# Fitting a nanobody to a bacterial CENP-V/GFA domain

The surface this nanobody covers is made of a few strands and the loops around them, with aliphatic and aromatic side chains lying among glycines and polar residues. It belongs to a bacterial CENP-V/GFA domain-containing protein. All structures and outcomes here are computed predictions, untested by experiment.

Target sequence: MTAIEISCLCGAVKVRINGEPLVQFYCHCDDCQAVHGGAYIGVAIYPSQAVAVTQGELVSWTLKSLPRQRCAICGTPMIARVLGLGGCGVLAHRLPKGMFKPEFHIQCQHALLPIKDDLPHFAAFPARFGGVDDTVEW

Starting nanobody: EVQLVESGGGLVQPGGSLRLSCAASGFTFSKSIMSWVRQAPGKGLEWIGNIFPRGYTLYNPSLQSLVTISRDNSKNTLYLQMNSLRAEDTATYYCARVKEPFEEDDYWGQGTTVTVSS

Backbone model:
């Protein structure tokens, strides 16, 4: 798999991604809605070693226990540091078209609207990731 | 009082194998996401992998063929099996608790040192 480069909207920040994501999903949690001003957000989780900021500056702040990073110039959200030192969440809106392949929705108990697709809609989290596999009816 | 105590480190020859343990107390281990991380001398921290409460694992792809993470919820113990060890695997190995899915680790052990030397 060839490395890819993504950028913020203004181009000042460049991020190189080497490798495949560990897991990909849509998150409907209240924090994601608030931080991004949207109904839900796509996230692709990569090993932290696979993701490098190669140009520009990110501003970081932690909401609860999740550091979230944006371009210092234009504010484009780029990265959320997850799984401690091992995980780096790349926000799907910056990935090349067609690359984001979400596997499920999480935190649907907080969803602003139902999303009618064929993916599992977990109320909190899948059991394999520490939840209980409860789903919402949409 | 959360406690994580790593053990099983020591001197091992190149090509050898080693199994590290992490004894956990002070929290509900069986419902917690656990992680292994290492730090070679003079280097930054390197993530090895996570294991979720029901046994699903995520690994650093560069280490995936060399390591296996497992857990025994009845003994509150996390394990790291390492095979085909090389000098570059010399490091202090830490276990950690991840507070919630897809979050930063919120508690670390003191570490156990592995030295791979011929």
């Amino acid at each position: 798999m060839t490395a890819i480069e993504i950028s913020c909207l203004c181009g000042a920040v460049k991020v190189r991604i080497n490798g495949e994501p560990l897991v990909q999903f849509y998150c409907h949690c209240d924090d994601c809605q608030a931080v991004h001003g949207g109904a839900y957000i796509g996230v692709a989780i990569y090993p932290s070693q696979a993701v490098a900021v190669t140009q520009g500056e990110l501003v970081s702040w932690t909401l609860k226990s999740l550091p979230r990073q944006r371009c210092a110039i234009c504010g484009t959200p780029m990265i959320a540091r997850v799984l401690g030192l091992g995980g780096c969440g790349v926000l799907a809106h910056r990935l090349p078209k067609g690359m984001f392949k979400p596997e499920f929705h999480i935190q649907c108990q907080h969803a602003l609207l139902p999303i009618k697709d064929d993916l599992p809609h977990f109320a909190a989290f899948p059991a394999r990731f520490g939840g209980v596999d409860d789903t919402v009816e949409w | 009082e959360v406690q994580l105590v790593e053990s099983g480190g020591g001197l091992v020859q190149p090509g050898g194998s080693l199994r590290l343990s992490c004894a956990a107390s002070g929290f509900t281990f069986s419902k917690s996401i656990m992680s292994w991380v290492r730090q070679a001398p003079g280097k930054g921290l390197e993530w090895i992998g996570n294991i979720f409460p029901r046994g699903y694992t995520l690994y650093n792809p560069s280490l995936q063929s060399l390591v296996t993470i497992s857990r025994d919820n009845s003994k509150n113990t996390l394990y790291l099996q390492m095979n085909s060890l090389r000098a570059e695997d010399t490091a202090t190995y830490y276990c950690a608790r991840v507070k919630e899915p897809f979050e930063e680790d919120d508690y670390w052990g003191q570490g156990t040192t592995v030295t791979v030397s011929s």

Numbering runs sequentially along each chain, not by an antibody scheme. Mutations are always in the binder, and each candidate is compared with the parent sequence, the best design up to that point.

## CDR3 and CDR2 along the target's C-terminal loop

The first candidate carries P101E, replacing a CDR3 proline that rests against target F125. The mutation is predicted to be damaging. No reliable binding pose emerges, so the glutamate's contacts are unknown. A charged, flexible side chain is plausibly a poor substitute for a rigid nonpolar ring beside a phenylalanine.

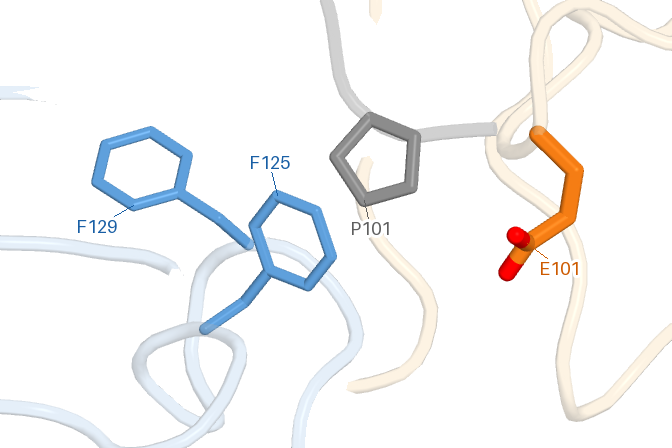
P101E laid onto the parent's pose, with the old side chain in gray, the new one in orange and target F125 and F129 in blue. Only one of the repeated predictions is pictured each time, with dashes for its possible hydrogen bonds; the discussion ignores those that don't recur across predictions.

I33L/F52A/E104D changes all three CDRs. Binder I33 grazes target F129, binder F52 lies against target R128 and F129, and binder E104 meets target P67. The combination is computed to be favorable and becomes the parent sequence. L33 still only brushes target F129, A52 keeps the contact with target R128, and D104 settles against target L83. Nearby, binder R54 gains a salt bridge to target D133 and a hydrogen bond to the backbone of target V132, while binder Y56 reaches target A127. Removing the large ring may let CDR2 sit closer, though no single mutation can be credited.

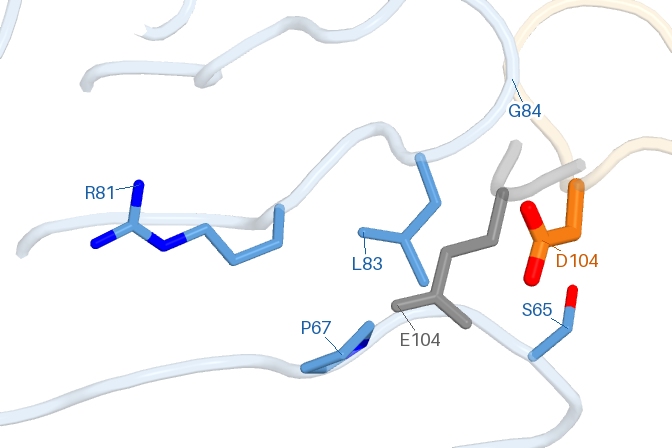
E104D with target S65, P67, R81, L83 and G84.

Y59L replaces a CDR2 tyrosine that only skims target L22. It is predicted to be tolerated, with essentially no change, and the parent sequence stays. Leucine makes the same marginal contact, suggesting that this position contributes little.

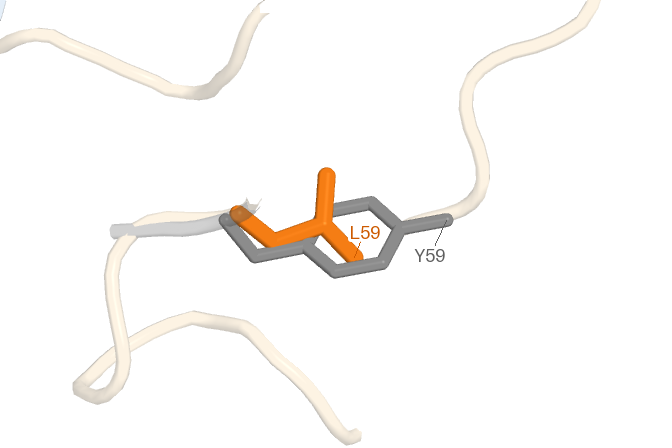
Y59L, with no target residue close enough to be drawn.

Next, A52I enlarges the CDR2 alanine that touches target R128. The result is computed to be strongly unfavorable, and the complex cannot be placed with confidence. Isoleucine branches right beside the backbone and may crowd the target loop there. Size alone is an incomplete explanation, since the starting design accommodates phenylalanine.

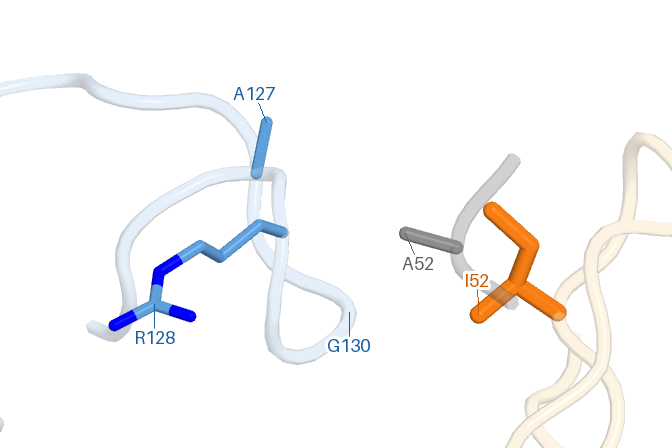
A52I beside target A127, R128 and G130.

## The backbone around target G84

E103G removes the side chain from a CDR3 residue whose backbone hydrogen-bonds to that of target G84. This is predicted to be advantageous, and the mutation is carried forward. Glycine keeps the bond, although its neighbor F102 loses contact with target V82. The contacts do not explain the gain, but glycine may let the loop make its backbone pairing with less strain.

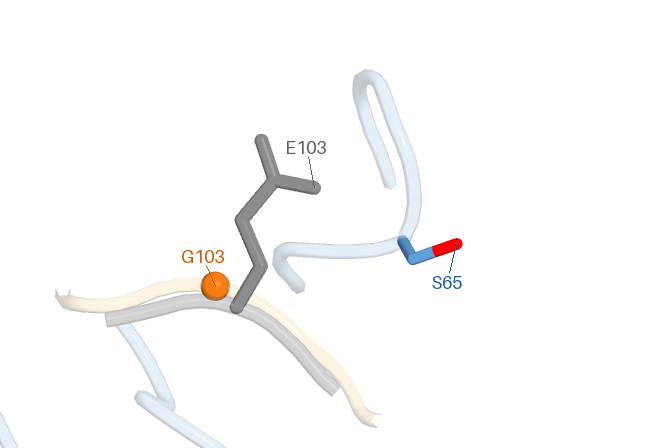
E103G near target S65.

N50L/Y59F/G103Q alters that glycine, still paired with target G84, along with two CDR2 residues. Binder N50 lightly touches target G84 and L85, and binder Y59 skims target L22. Together the mutations are computed to be unfavorable, so none is kept. The pose shifts: Q103 gives up the backbone pairing, meets target C29 and hydrogen-bonds to target Q107. L50 leans on target L85, and F59 stays peripheral. Despite some new contacts elsewhere, the salt bridge from binder R54 to target D133 disappears, as does the contact between binder Y56 and target A127. The rearrangement may be the cost, but its cause is not isolated.

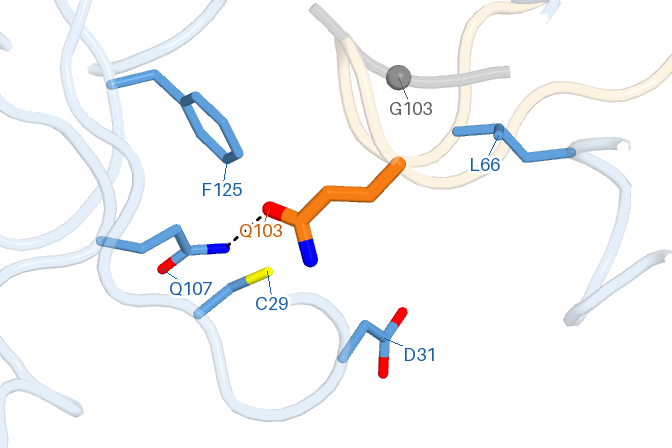
G103Q with the old binder laid onto the new pose, showing target C29, D31, L66, Q107 and F125.

## CDR1 and target F129

In the current parent sequence, binder L33 rests on target F129. The candidate L33P is predicted to be severely damaging. Proline leaves that ring and only grazes target G130, and binder R54 loses its salt bridge to target D133. Besides reaching less far, proline lacks a backbone NH and may distort the end of CDR1, unsettling the adjacent CDR2.

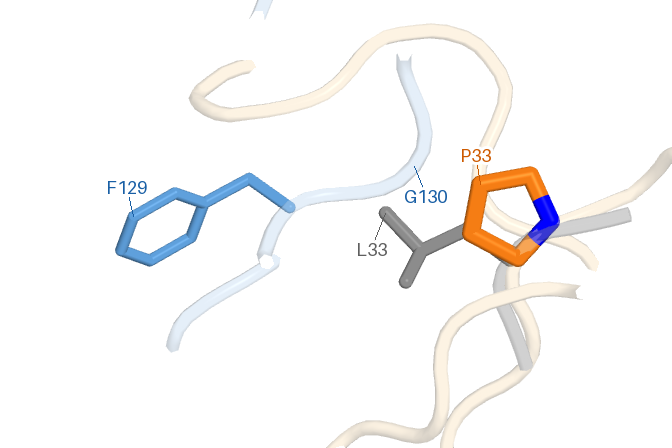
L33P with target F129 and G130.

## CDR3 beside target L83

D105Y replaces a CDR3 aspartate that makes only glancing contact with target G84. The mutation is computed to be highly favorable and joins the parent sequence. Tyrosine lies across target L83 and G84 and hydrogen-bonds to the backbone of target L83, while binder L58 gains contact with target L85. Because glycine leaves the target backbone exposed, a flat ring can probably cover this patch far better than a short, charged side chain.

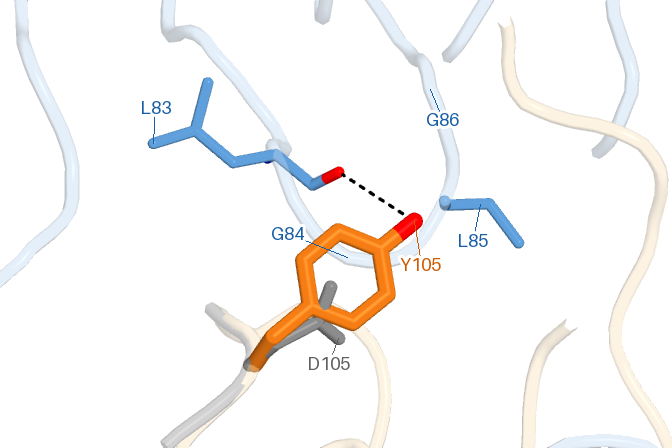
D105Y alongside target L83, G84, L85 and G86.

Y105F then removes the hydroxyl from that tyrosine, which both covers the loop and bonds to target L83. The change is predicted to be tolerated, with no real gain or loss, so tyrosine stays. Phenylalanine loses the hydrogen bond but still covers target L83 and G84. This suggests that the ring matters much more than the bond.

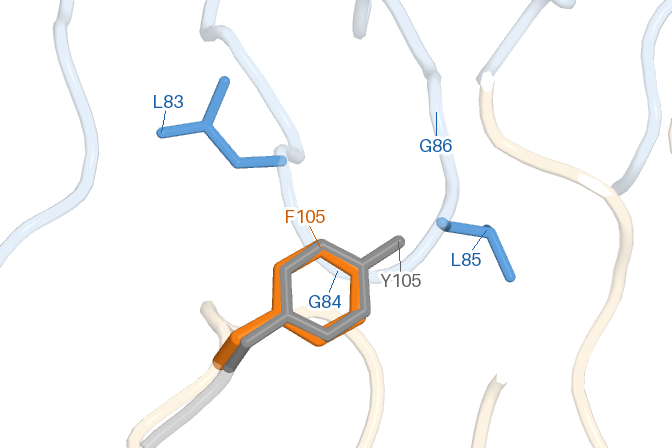
Y105F alongside target L83, G84, L85 and G86.

## The middle of CDR3

Binder F102 nestles among target V23, F25, I45, L85, I106, F125 and F129. Exchanging its ring through F102H is computed to be very unfavorable. Of those partners, histidine keeps only target F125, and binder L58 and P101 lose contacts too. The likely reason is that a smaller, polar ring fills this hydrophobic pocket poorly and is costly to take out of water.

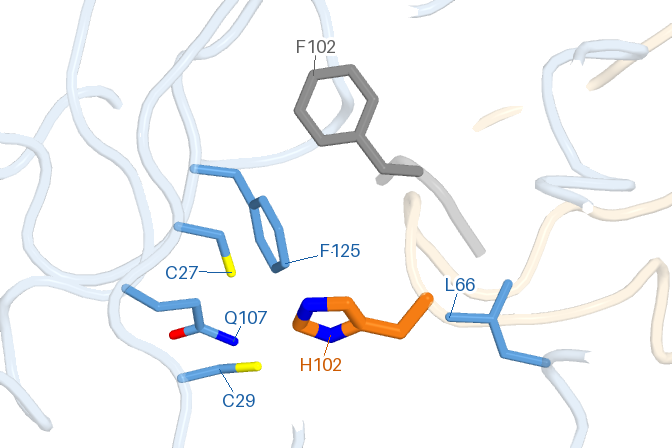
F102H with the old binder laid onto the new pose, showing target C27, C29, L66, Q107 and F125.

P101Y changes the neighboring proline, which now touches target F125, F129 and G130. It is predicted to be highly damaging. Tyrosine contacts target F125, G130 and G131 and even hydrogen-bonds to the backbone of target G130. However, binder L58 parts from target L85 and F129, and binder F102 from target V23. Proline may hold CDR3 in a shape that seats these other residues, a role that new local contacts cannot replace.

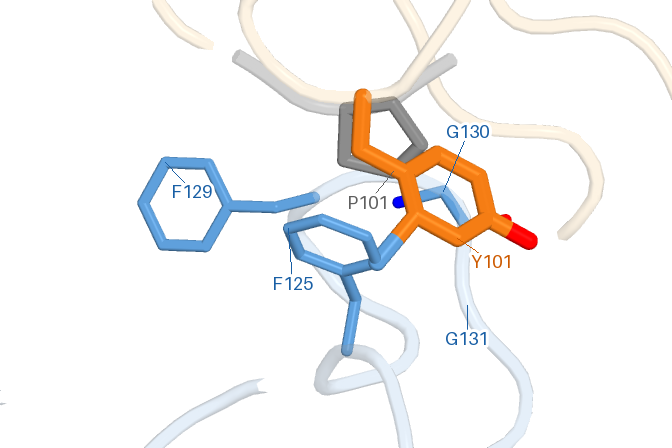
P101Y among target F125, F129, G130 and G131.

With G103P, a ring replaces the glycine that pairs with the backbone of target G84. The computed effect is strongly unfavorable. Locally the proline looks comfortable, touching target V82, G84 and L85 and making backbone hydrogen bonds with target L83 and G84. Yet binder P53 loses target G130, and binder L58 loses target L85 and F129. Restricting the backbone here may change how the nanobody sits, at CDR2's expense.

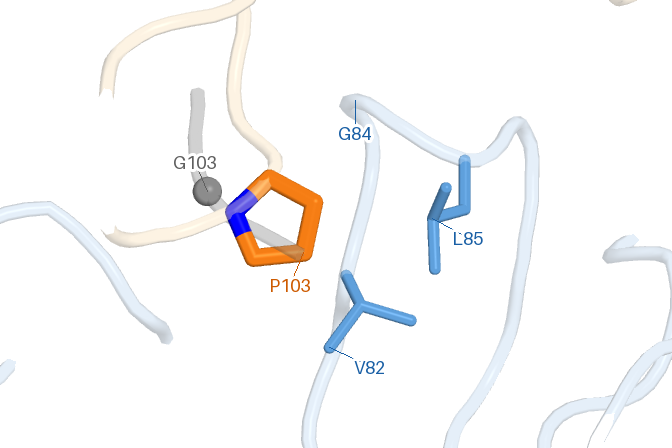
G103P with target V82, G84 and L85.

P101L puts an aliphatic side chain in place of the proline lying against target F125, F129 and G130. This candidate is predicted to be severely damaging. Leucine retains both phenylalanines but not target G130, and binder L58 and F102 lose the same contacts as with P101Y. With charged, aromatic and aliphatic replacements all faring worse, proline's compact shape and constrained backbone appear to matter more than hydrophobicity alone.

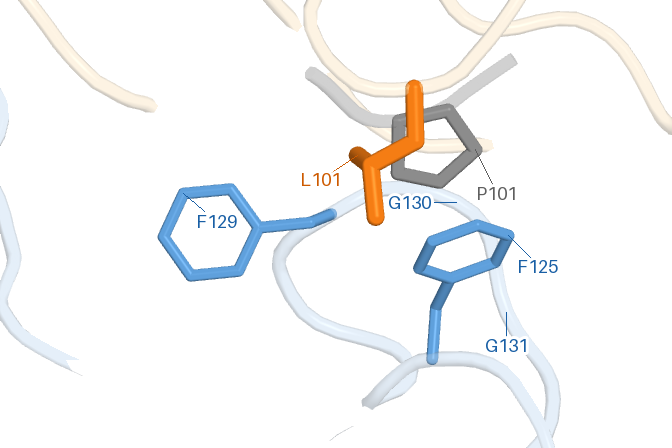
P101L among target F125, F129, G130 and G131.

## CDR2 and CDR3 across the target loops

Binder N50, in CDR2, hydrogen-bonds to the backbone of target G84 in the current parent sequence. N50M is computed to be unfavorable. Methionine trades that bond for contact with target L85, while binder S35 and W47 bond to the target G84 backbone instead. Binder L58 loses target L85, and binder F102 loses target V23. A short polar residue probably suits this spot because it satisfies the backbone without displacing its neighbors.

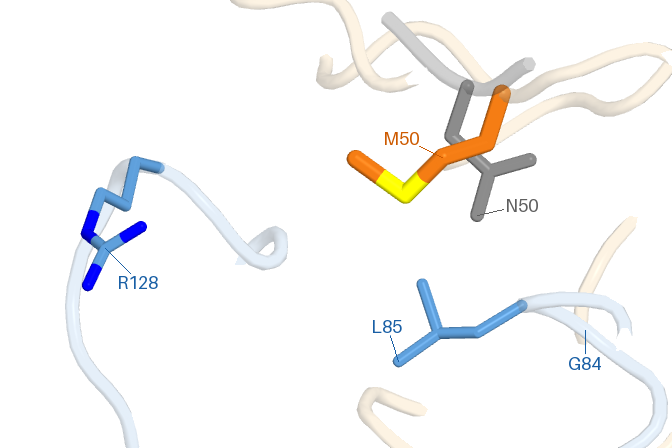
N50M with target G84, L85 and R128.

Y56I/V98Y/P101E spans both loops. Binder Y56 lies on target A127 and R128, binder V98 just reaches target G84, and binder P101 meets target F125, F129 and G130. The set is predicted to be very damaging and yields no dependable pose. P101E is a reasonable suspect given its earlier result alone, but the other mutations may contribute.

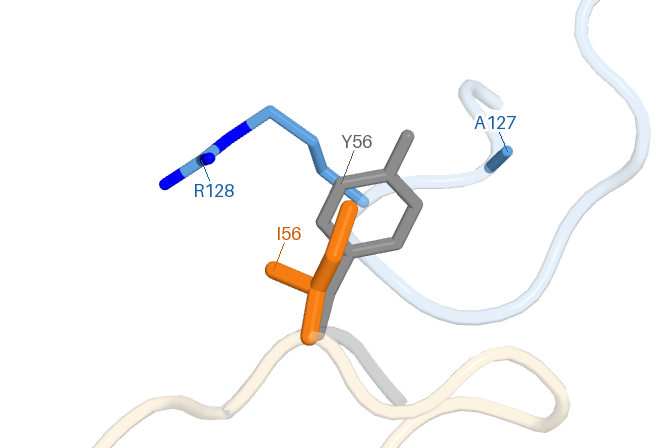
Y56I laid onto the parent's pose, beside target A127 and R128.

In A52H/Y56F/F102Y, the outgoing alanine brushes target A127, R128 and G130, the tyrosine rests on target A127 and R128, and the phenylalanine fills the hydrophobic pocket. This combination is computed to be strongly unfavorable, leaving the parent sequence in place. With no trustworthy pose, any explanation is tentative: histidine may crowd the target loop, or the new hydroxyl at binder position 102 may fit poorly among nonpolar residues.

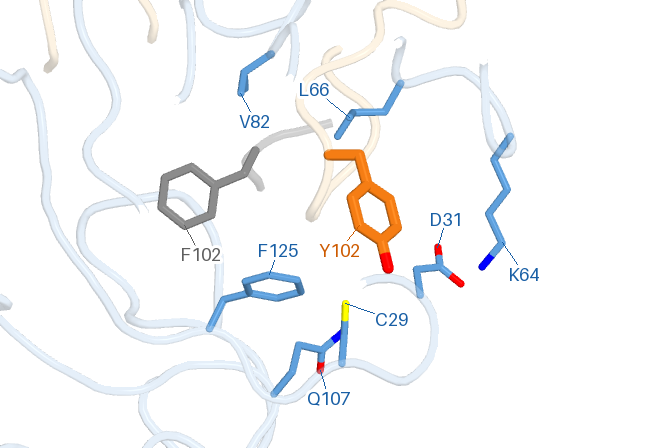
F102Y laid onto the parent's pose, with target C29, D31, K64, L66, V82, Q107 and F125.

## The whole interface

The best design overall carries I33L/F52A/E103G/E104D/D105Y. Relative to the start, these mutations are predicted to be highly advantageous, and the interface is modelled with confidence.

Final nanobody: EVQLVESGGGLVQPGGSLRLSCAASGFTFSKSLMSWVRQAPGKGLEWIGNIAPRGYTLYNPSLQSLVTISRDNSKNTLYLQMNSLRAEDTATYYCARVKEPFGDYDYWGQGTTVTVSS

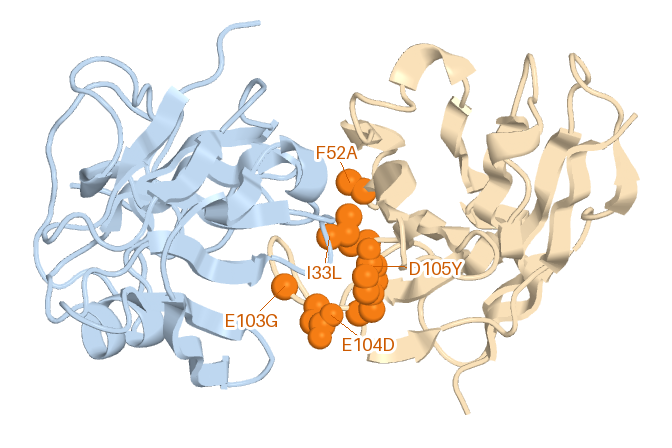
The final complex, with the target in pale blue, the binder in pale orange and side chains that differ from the start as orange spheres.

The predictions favor a binder centered on CDR3. Phenylalanine at 102 fills the target's hydrophobic pocket, flanked by proline at 101 against target F125 and F129 and glycine at 103 pairing with target G84. Binder position 105 calls for an aromatic ring over target L83 and G84, with tyrosine and phenylalanine serving about equally well.

Around this center, the favored design has asparagine at 50 bonding to the target backbone, leucine at 33 against target F129, and alanine at 52, although the benefit of the latter two is seen only together with E104D. Binder P53, R54 and Y56 line the target's C-terminal loop, and binder L58 bridges target L85 and F129. From the nanobody framework, W47 and P61 cover the patch around target L22, and N60 bonds to target Q49. Binder position 59 appears permissive.

The predictions argue against replacing binder P101 and against histidine at 102, proline at 33 or 103, isoleucine at 52 and a long nonpolar side chain at 50. On this surface, they disfavor extra local contacts that come at the expense of the packing of binder F102 and CDR2.